Engineer: The target is a Fis family transcriptional regulator from Pseudoalteromonas, and the binder is a nanobody.

Target sequence: MTKTEKRLDKVIRVALTQACELAKEHVHEFSWLTHTADLKKLPQSLKVSCYCKELPITAEQTQLISSLIIKELSAKDLTINVKAISFLKE

Starting nanobody: EVQLLESGGGEVQPGGSLRLSCAASGFTLSSDFMSWYRQAPGKQREWVSVITDTGATFYAESVKGRFTISRDNAKNTLYLQMSSLRAEDTAVYYCVRYNSSGGGDPNARRYYWGQGTLVTVKP

Predicted complex (target, then binder):
């Protein structure tokens, strides 16, 4: 990875760590998240997987978790397609 | 300078109602996620409710259907309408700003807390 790509990777990790902490605080069923990204093809390549203790969760809970992820990424000038955020049973 | 000033706490009988207010200055309240937290004596802080920057509202299960979070953007003020109050709702209530605009700066302050306002539900 280039120096710029290493910095961008860290920025993504920081943003999603903060979103993860907020999600755990607000939605009991949420456990953790992971992401995948091709740093050369951002923002379109970014995908986030949210792991939940139980499924299904409510539409309200899905909307809140997605809003937290979008907001934290947006604060770093990154966008994510809502369809790139998935919810899975852990 | 960011300031959050809560008001509206007091003593109330079980089943009663109170409206909490949080006057915000130094930022535009509607551009952030705004929350209410509470802390009962001897207990850890717990999240109560959040209103997002798009106006969507969410509640802790223990208060759902009894509490309503709202904001007045013209007054830059956050509200918590509490009804059907119970002894277990006795706590100091905090207005909390989650500042996501810190970007990539690891030193940016993320949470701003008001001083709190006490709600006591008496037997």
């Amino acid at each position: 990875m280039t120096k710029t790509e290493k910095r961008l990777d860290k920025v993504i990790r920081v943003a999603l760590t903060q979103a993860c902490e907020l999600a755990k605080e607000h939605v009991h069923e949420f456990s953790w998240l992971t992401h995948t990204a091709d740093l050369k093809k951002l923002p379109q390549s970014l995908k986030v997987s949210c792991y939940c203790k139980e499924l299904p969760i409510t539409a309200e809970q899905t909307q809140l978790i997605s809003s937290l992820i979008i907001k934290e990424l947006s604060a770093k000038d990154l966008t994510i397609n809502v369809k790139a955020i998935s919810f899975l049973k852990e | 300078e960011v300031q959050l000033l809560e008001s509206g706490g007091g003593e109330v009988q079980p089943g009663g109602s109170l409206r909490l207010s949080c006057a915000a200055s130094g930022f535009t309240l509607s551009s952030d996620f705004m929350s209410w937290y509470r802390q009962a004596p001897g207990k850890q802080r717990e999240w109560v409710s959040v209103i997002t920057d798009t106006g969507a509202t969410f509640y802790a299960e223990s208060v759902k259907g009894r509490f309503t979070i709202s904001r007045d953007n013209a007054k830059n003020t956050l509200y918590l309408q509490m009804s059907s109050l119970r002894a277990e709702d006795t706590a100091v209530y905090y207005c909390v700003r989650y500042n996501s605009s810190g970007g990539g700066d690891p030193n940016a302050r993320r949470y701003y807390w008001g001083q709190g306002t006490l709600v006591t539900v008496k037997p």

Where is the site?

Analyst: On the target's helices, where Leu22, Leu64 and Leu68 lie among charged residues such as Glu25, Lys71 and Glu72. Numbering is sequential along each chain, not an antibody scheme. All structures and outcomes here are computed, with no experiment behind them.

Engineer: The mutations are all in the binder. What about Phe33 to His in CDR1, with Tyr98 to Gly and Tyr111 to Arg in CDR3?

Analyst: That variant ranks far worse than the start and has no reliable pose. Originally, Phe33 lies against target Ser67, Leu68 and Lys71, both tyrosines touch target Leu22, and Tyr98 hydrogen-bonds to target Glu72. Losing aromatic packing probably hurts, but no single mutation can be blamed.

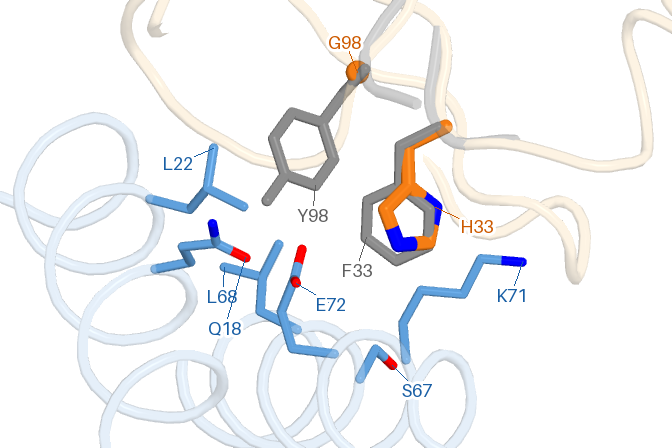
Phe33 to His and Tyr98 to Gly, overlaid on the earlier pose, with old side chains gray, new ones orange and target residues, including Leu22, Leu68 and Glu72, blue. These views use one predicted model apiece and draw its polar contacts as dashes; some don't hold up in repeat predictions, and the text doesn't count them.

Engineer: And Phe58 to Trp in CDR2, with Tyr111 to Asn?

Analyst: Predicted binding is far weaker. Phe58 normally meets target Glu60, Gln63 and Leu64, and Tyr111 meets target Leu22. The variant's placement is uncertain, and either the bulkier ring or the lost tyrosine could be responsible.

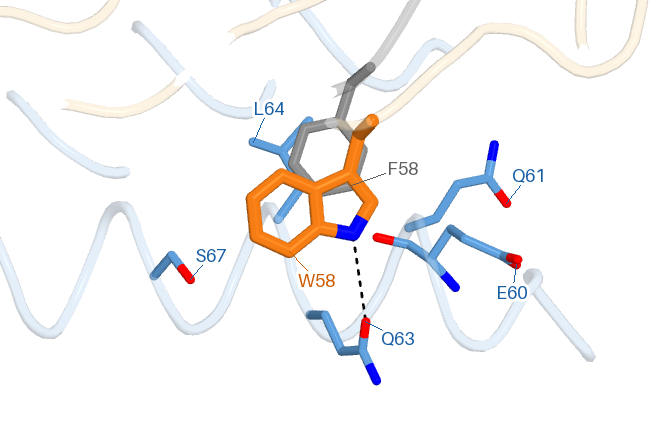
Phe58 to Trp beside target Glu60, Gln63 and Leu64.

Engineer: What does Phe33 to Leu do alone?

Analyst: The modelled interface deteriorates sharply, leaving no dependable pose. Leucine is hydrophobic too, so this design seems to rely on the ring's broad contact with target Ser67, Leu68 and Lys71.

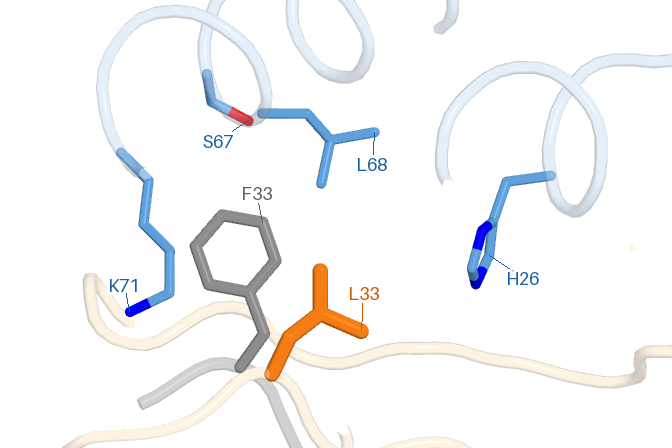
Phe33 to Leu beside target Ser67, Leu68 and Lys71.

Engineer: How about Ser100 to Gln in CDR3?

Analyst: It ranks worse, so the start remains the working design. Serine rests against target Lys71. The longer glutamine may fit poorly there, though its contacts cannot be assigned with confidence.

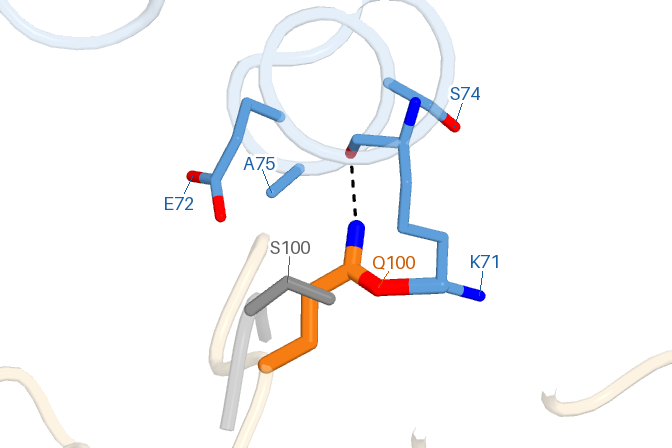
Ser100 to Gln near target Lys71 and Glu72.

Engineer: And Gly102 to Lys with Pro106 to Leu, both in CDR3?

Analyst: The predicted effect is positive, and this becomes the working design. Neither old residue holds a steady contact. Now Lys102 forms a salt bridge with target Asp77, and Leu106 makes hydrophobic contact with target Val14. Both pairings suit the surface, and either could explain the gain.

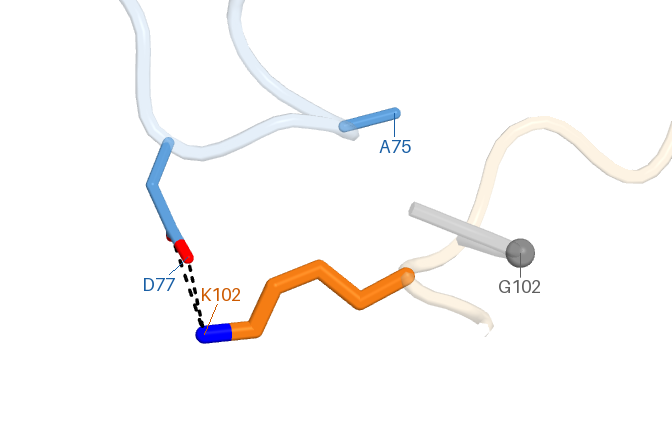
Gly102 to Lys near target Ala75 and Asp77.

Engineer: From there, what about Phe58 to Gln?

Analyst: It is expected to hurt, so Phe58 stays. Of the ring's target partners, Glu60, Gln63 and Leu64, glutamine keeps only Leu64. Binder Lys64 also loses its salt bridge to target Glu60. Despite new contacts nearby, a polar side chain apparently covers this patch less well.

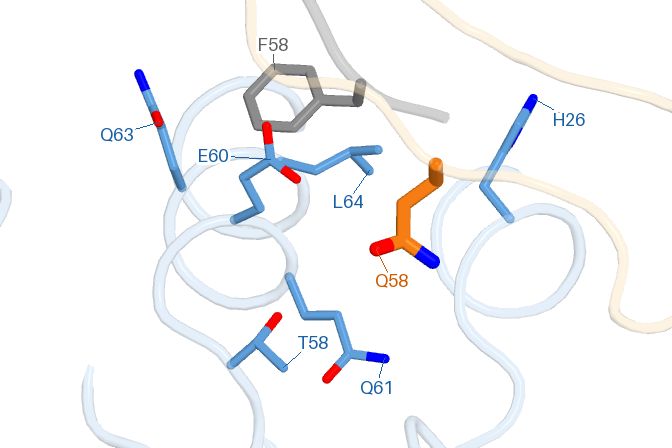
Phe58 to Gln beside target Glu60, Gln63 and Leu64.

Engineer: How does Phe33 to Leu fare in this working design?

Analyst: It ranks worse and is dropped. Leucine only grazes target His26 and Leu68, whereas the ring spans Ser67, Leu68 and Lys71, which again suggests lost packing.

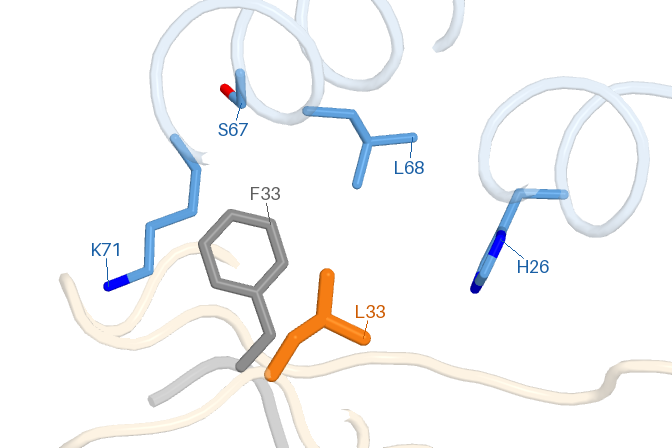
Phe33 to Leu near target His26, Ser67, Leu68 and Lys71.

Engineer: What about Thr52 to Phe in CDR2?

Analyst: The modelled interface improves, and Phe52 is carried forward. Threonine has no lasting contact, while the ring lies across target Leu64, Ser67 and Leu68, probably burying hydrophobic surface. Binder Phe33 exchanges target Ser67 for Leu22, and binder Ser31 loses its backbone hydrogen bond to target Lys71.

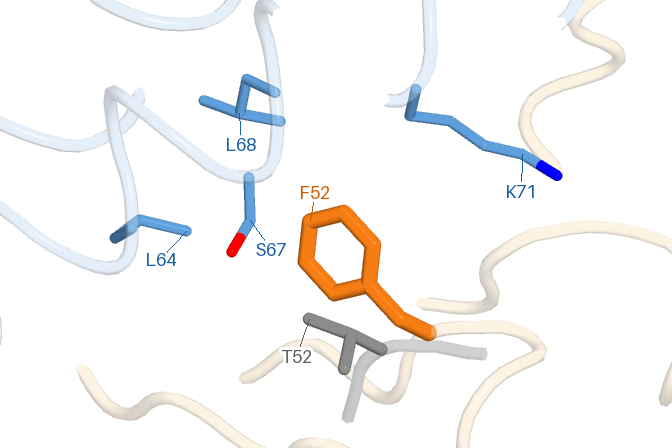
Thr52 to Phe beside target Leu64, Ser67 and Leu68.

Engineer: What does Gly104 to Ser in CDR3 do?

Analyst: It ranks about the same and is not kept. Glycine just skims target Lys76, and serine finds no consistent partner, so little seems gained or lost.

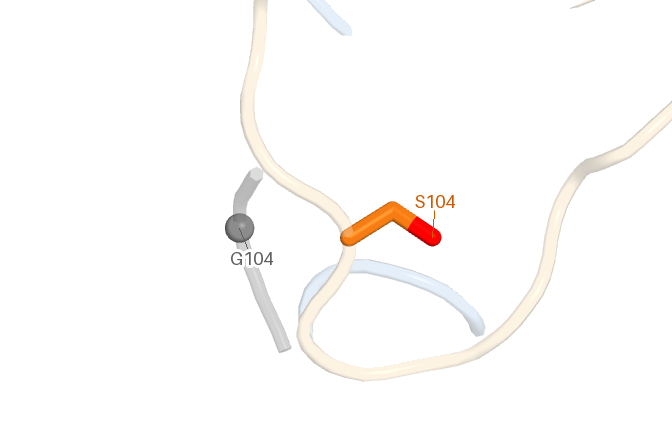
Gly104 to Ser, with the old binder overlaid on the new pose and no target residue close enough to draw.

Engineer: And Val50 to Glu in CDR2?

Analyst: The predicted effect is strongly negative, so valine stays. It only brushes target His26 and Leu64, and the variant has no trustworthy pose. Burying a charge beside that leucine may be costly.

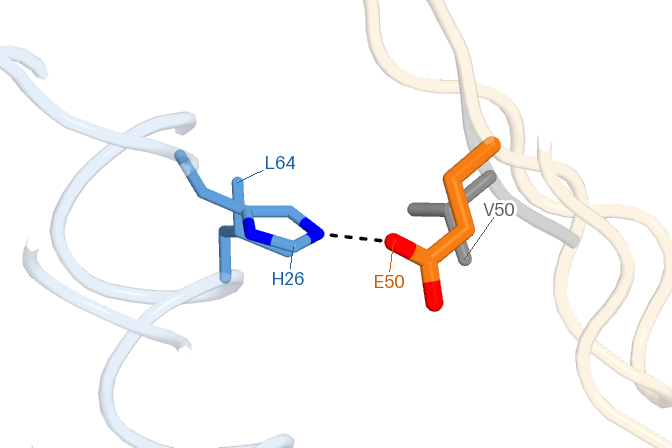
Val50 to Glu near target His26 and Leu64.

Engineer: How about Gly104 to Leu?

Analyst: Predicted binding is stronger, making this the working design. Where glycine hardly reaches the target, leucine settles against its Lys10, Val11, Val14 and Lys76. The valines and the lysines' carbon chains plausibly offer a hydrophobic seat. Hydrogen bonds also appear from binder Ser100 to target Glu72 and from the backbone of binder Ser101 to target Lys76.

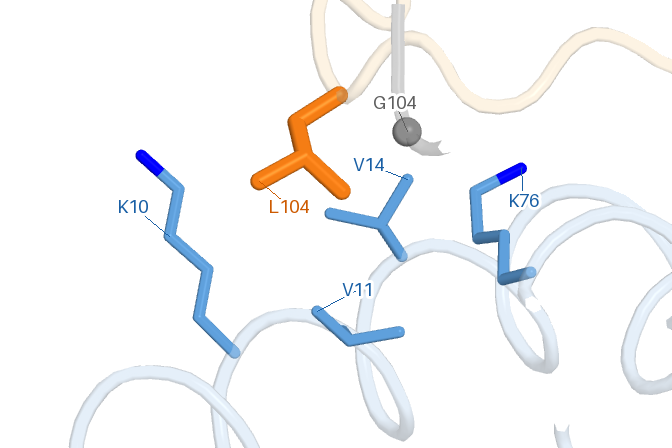
Gly104 to Leu beside target Lys10, Val11, Val14 and Lys76, with the old binder overlaid on the new pose.

Engineer: And Ser100 to Val?

Analyst: The predicted effect is neutral, and serine stays. Valine gives up the hydrogen bond to target Glu72 but rests against Lys71, Glu72 and Ala75, which may be an even trade.

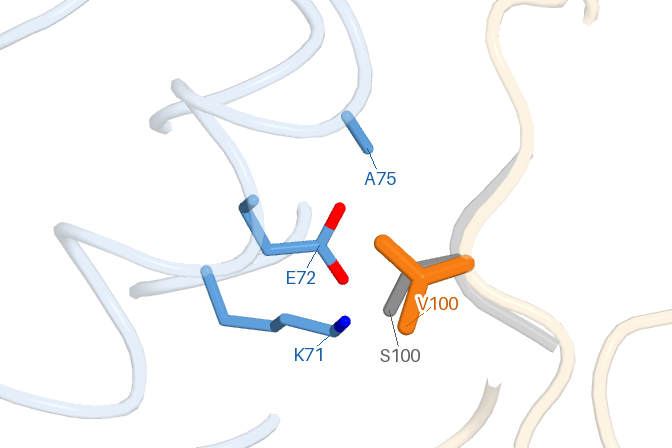
Ser100 to Val beside target Lys71, Glu72 and Ala75.

Engineer: What about Lys102 to Asn with Leu104 to Glu?

Analyst: The pair is expected to hurt and is dropped. Asn102 loses the salt bridge to target Asp77. Glu104 gains one with target Arg7, but retains only Val11 of leucine's partners, and the hydrogen bonds from binder Ser100 and Ser101 disappear. The new charge pair apparently cannot offset these losses, though neither mutation is tested alone.

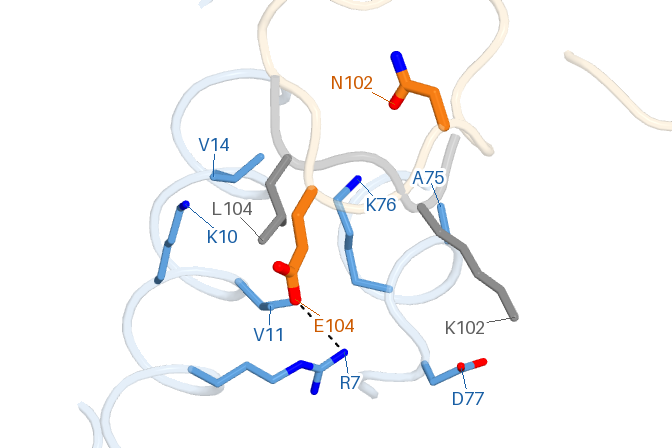
Leu104 to Glu and Lys102 to Asn near target Arg7, Val11, Lys76 and Asp77.

Engineer: How do Phe33 to Tyr, Phe52 to Met and Leu104 to Val fare together?

Analyst: They rank far worse, leaving the working design unchanged. Tyr33 keeps the old ring's contacts, but Met52 loses target Leu64, and Val104 merely grazes target Lys76. Binder Tyr98 and Ser100 also stop hydrogen-bonding to target Glu72. Thinner packing on both hydrophobic patches is a likely cause, but the blame cannot be divided.

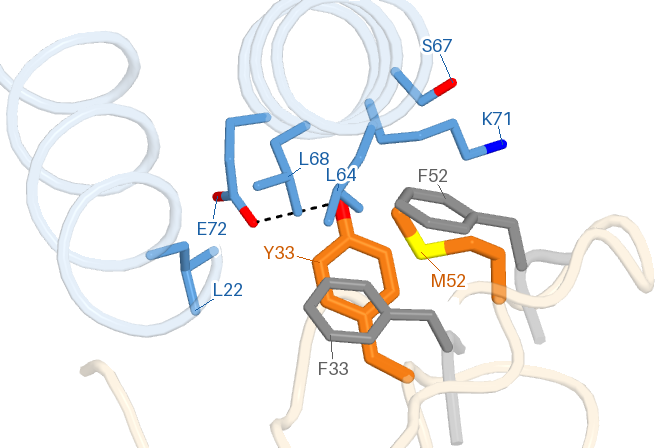
Phe33 to Tyr and Phe52 to Met near target Leu22, Leu64, Leu68 and Lys71.

Engineer: And Phe33 to Leu, with Lys102 to Pro and Gly103 to Ser in CDR3?

Analyst: That variant ranks better and becomes the working design. The contacts do not explain why. Leu33 only brushes target Leu22 and Leu68, where the ring lay against both and Lys71. Pro102 loses the salt bridge to target Asp77, and Ser103 touches the target as lightly as glycine. Proline and serine might stiffen the loop, and binder Phe52 might now make the ring at 33 dispensable, but both ideas are conjecture.

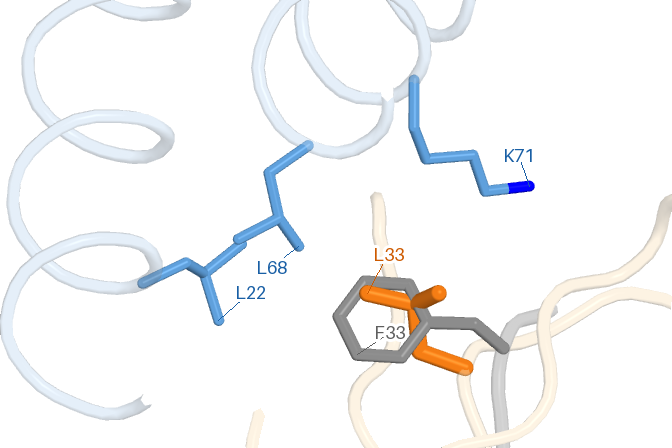
Phe33 to Leu near target Leu22, Leu68 and Lys71.

Engineer: What about Ser31 to Glu in CDR1?

Analyst: Predicted binding is essentially unchanged, so serine stays. Both residues make only glancing contact with target Lys71, and the added charge yields no salt bridge.

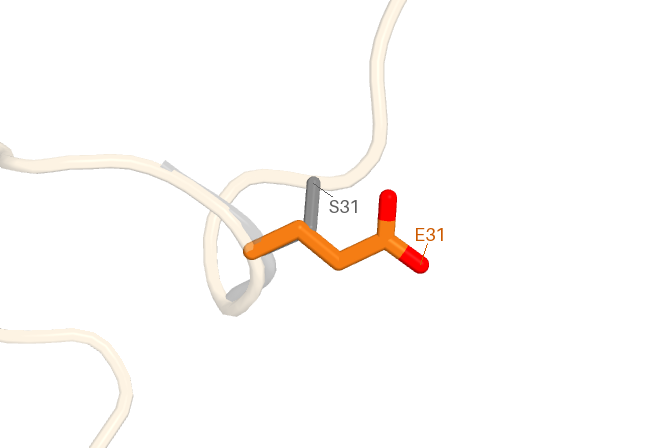
Ser31 to Glu, with no target residue near enough to draw.

Engineer: Which design is best overall?

Analyst: The one carrying Leu33, Phe52, Pro102, Ser103, Leu104 and Leu106. It ranks far better than the start, and its interface is predicted with confidence.

Final nanobody: EVQLLESGGGEVQPGGSLRLSCAASGFTLSSDLMSWYRQAPGKQREWVSVIFDTGATFYAESVKGRFTISRDNAKNTLYLQMSSLRAEDTAVYYCVRYNSSPSLDLNARRYYWGQGTLVTVKP

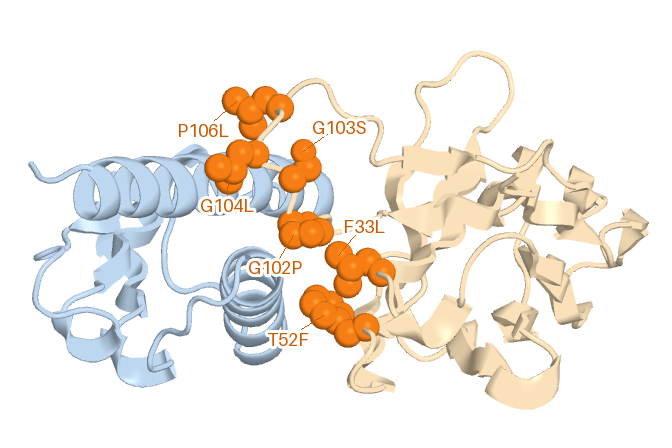
The final complex, with the target pale blue, the binder pale orange and side chains that differ from the start as orange spheres.

Engineer: So what does this target want from a binder?

Analyst: The predictions favor covering two hydrophobic patches: phenylalanines at binder positions 52 and 58 around target Leu64, and leucines at 104 and 106 around target Val14. Polar contacts accompany them, with binder Tyr37 hydrogen-bonding to target Glu25, binder Tyr98 and Ser100 to target Glu72, and binder Asp53 pairing with target Lys71.

They disfavor glutamate at 50 and glutamine at 58 or 100, and position 100 seems to prefer a compact side chain. Variants replacing Tyr98, Tyr111, Phe52 or Leu104 also rank worse, though always with other mutations present. Position 33 depends on context: leucine alone is expected to hurt in the earlier designs, yet it belongs to the best-ranked combination.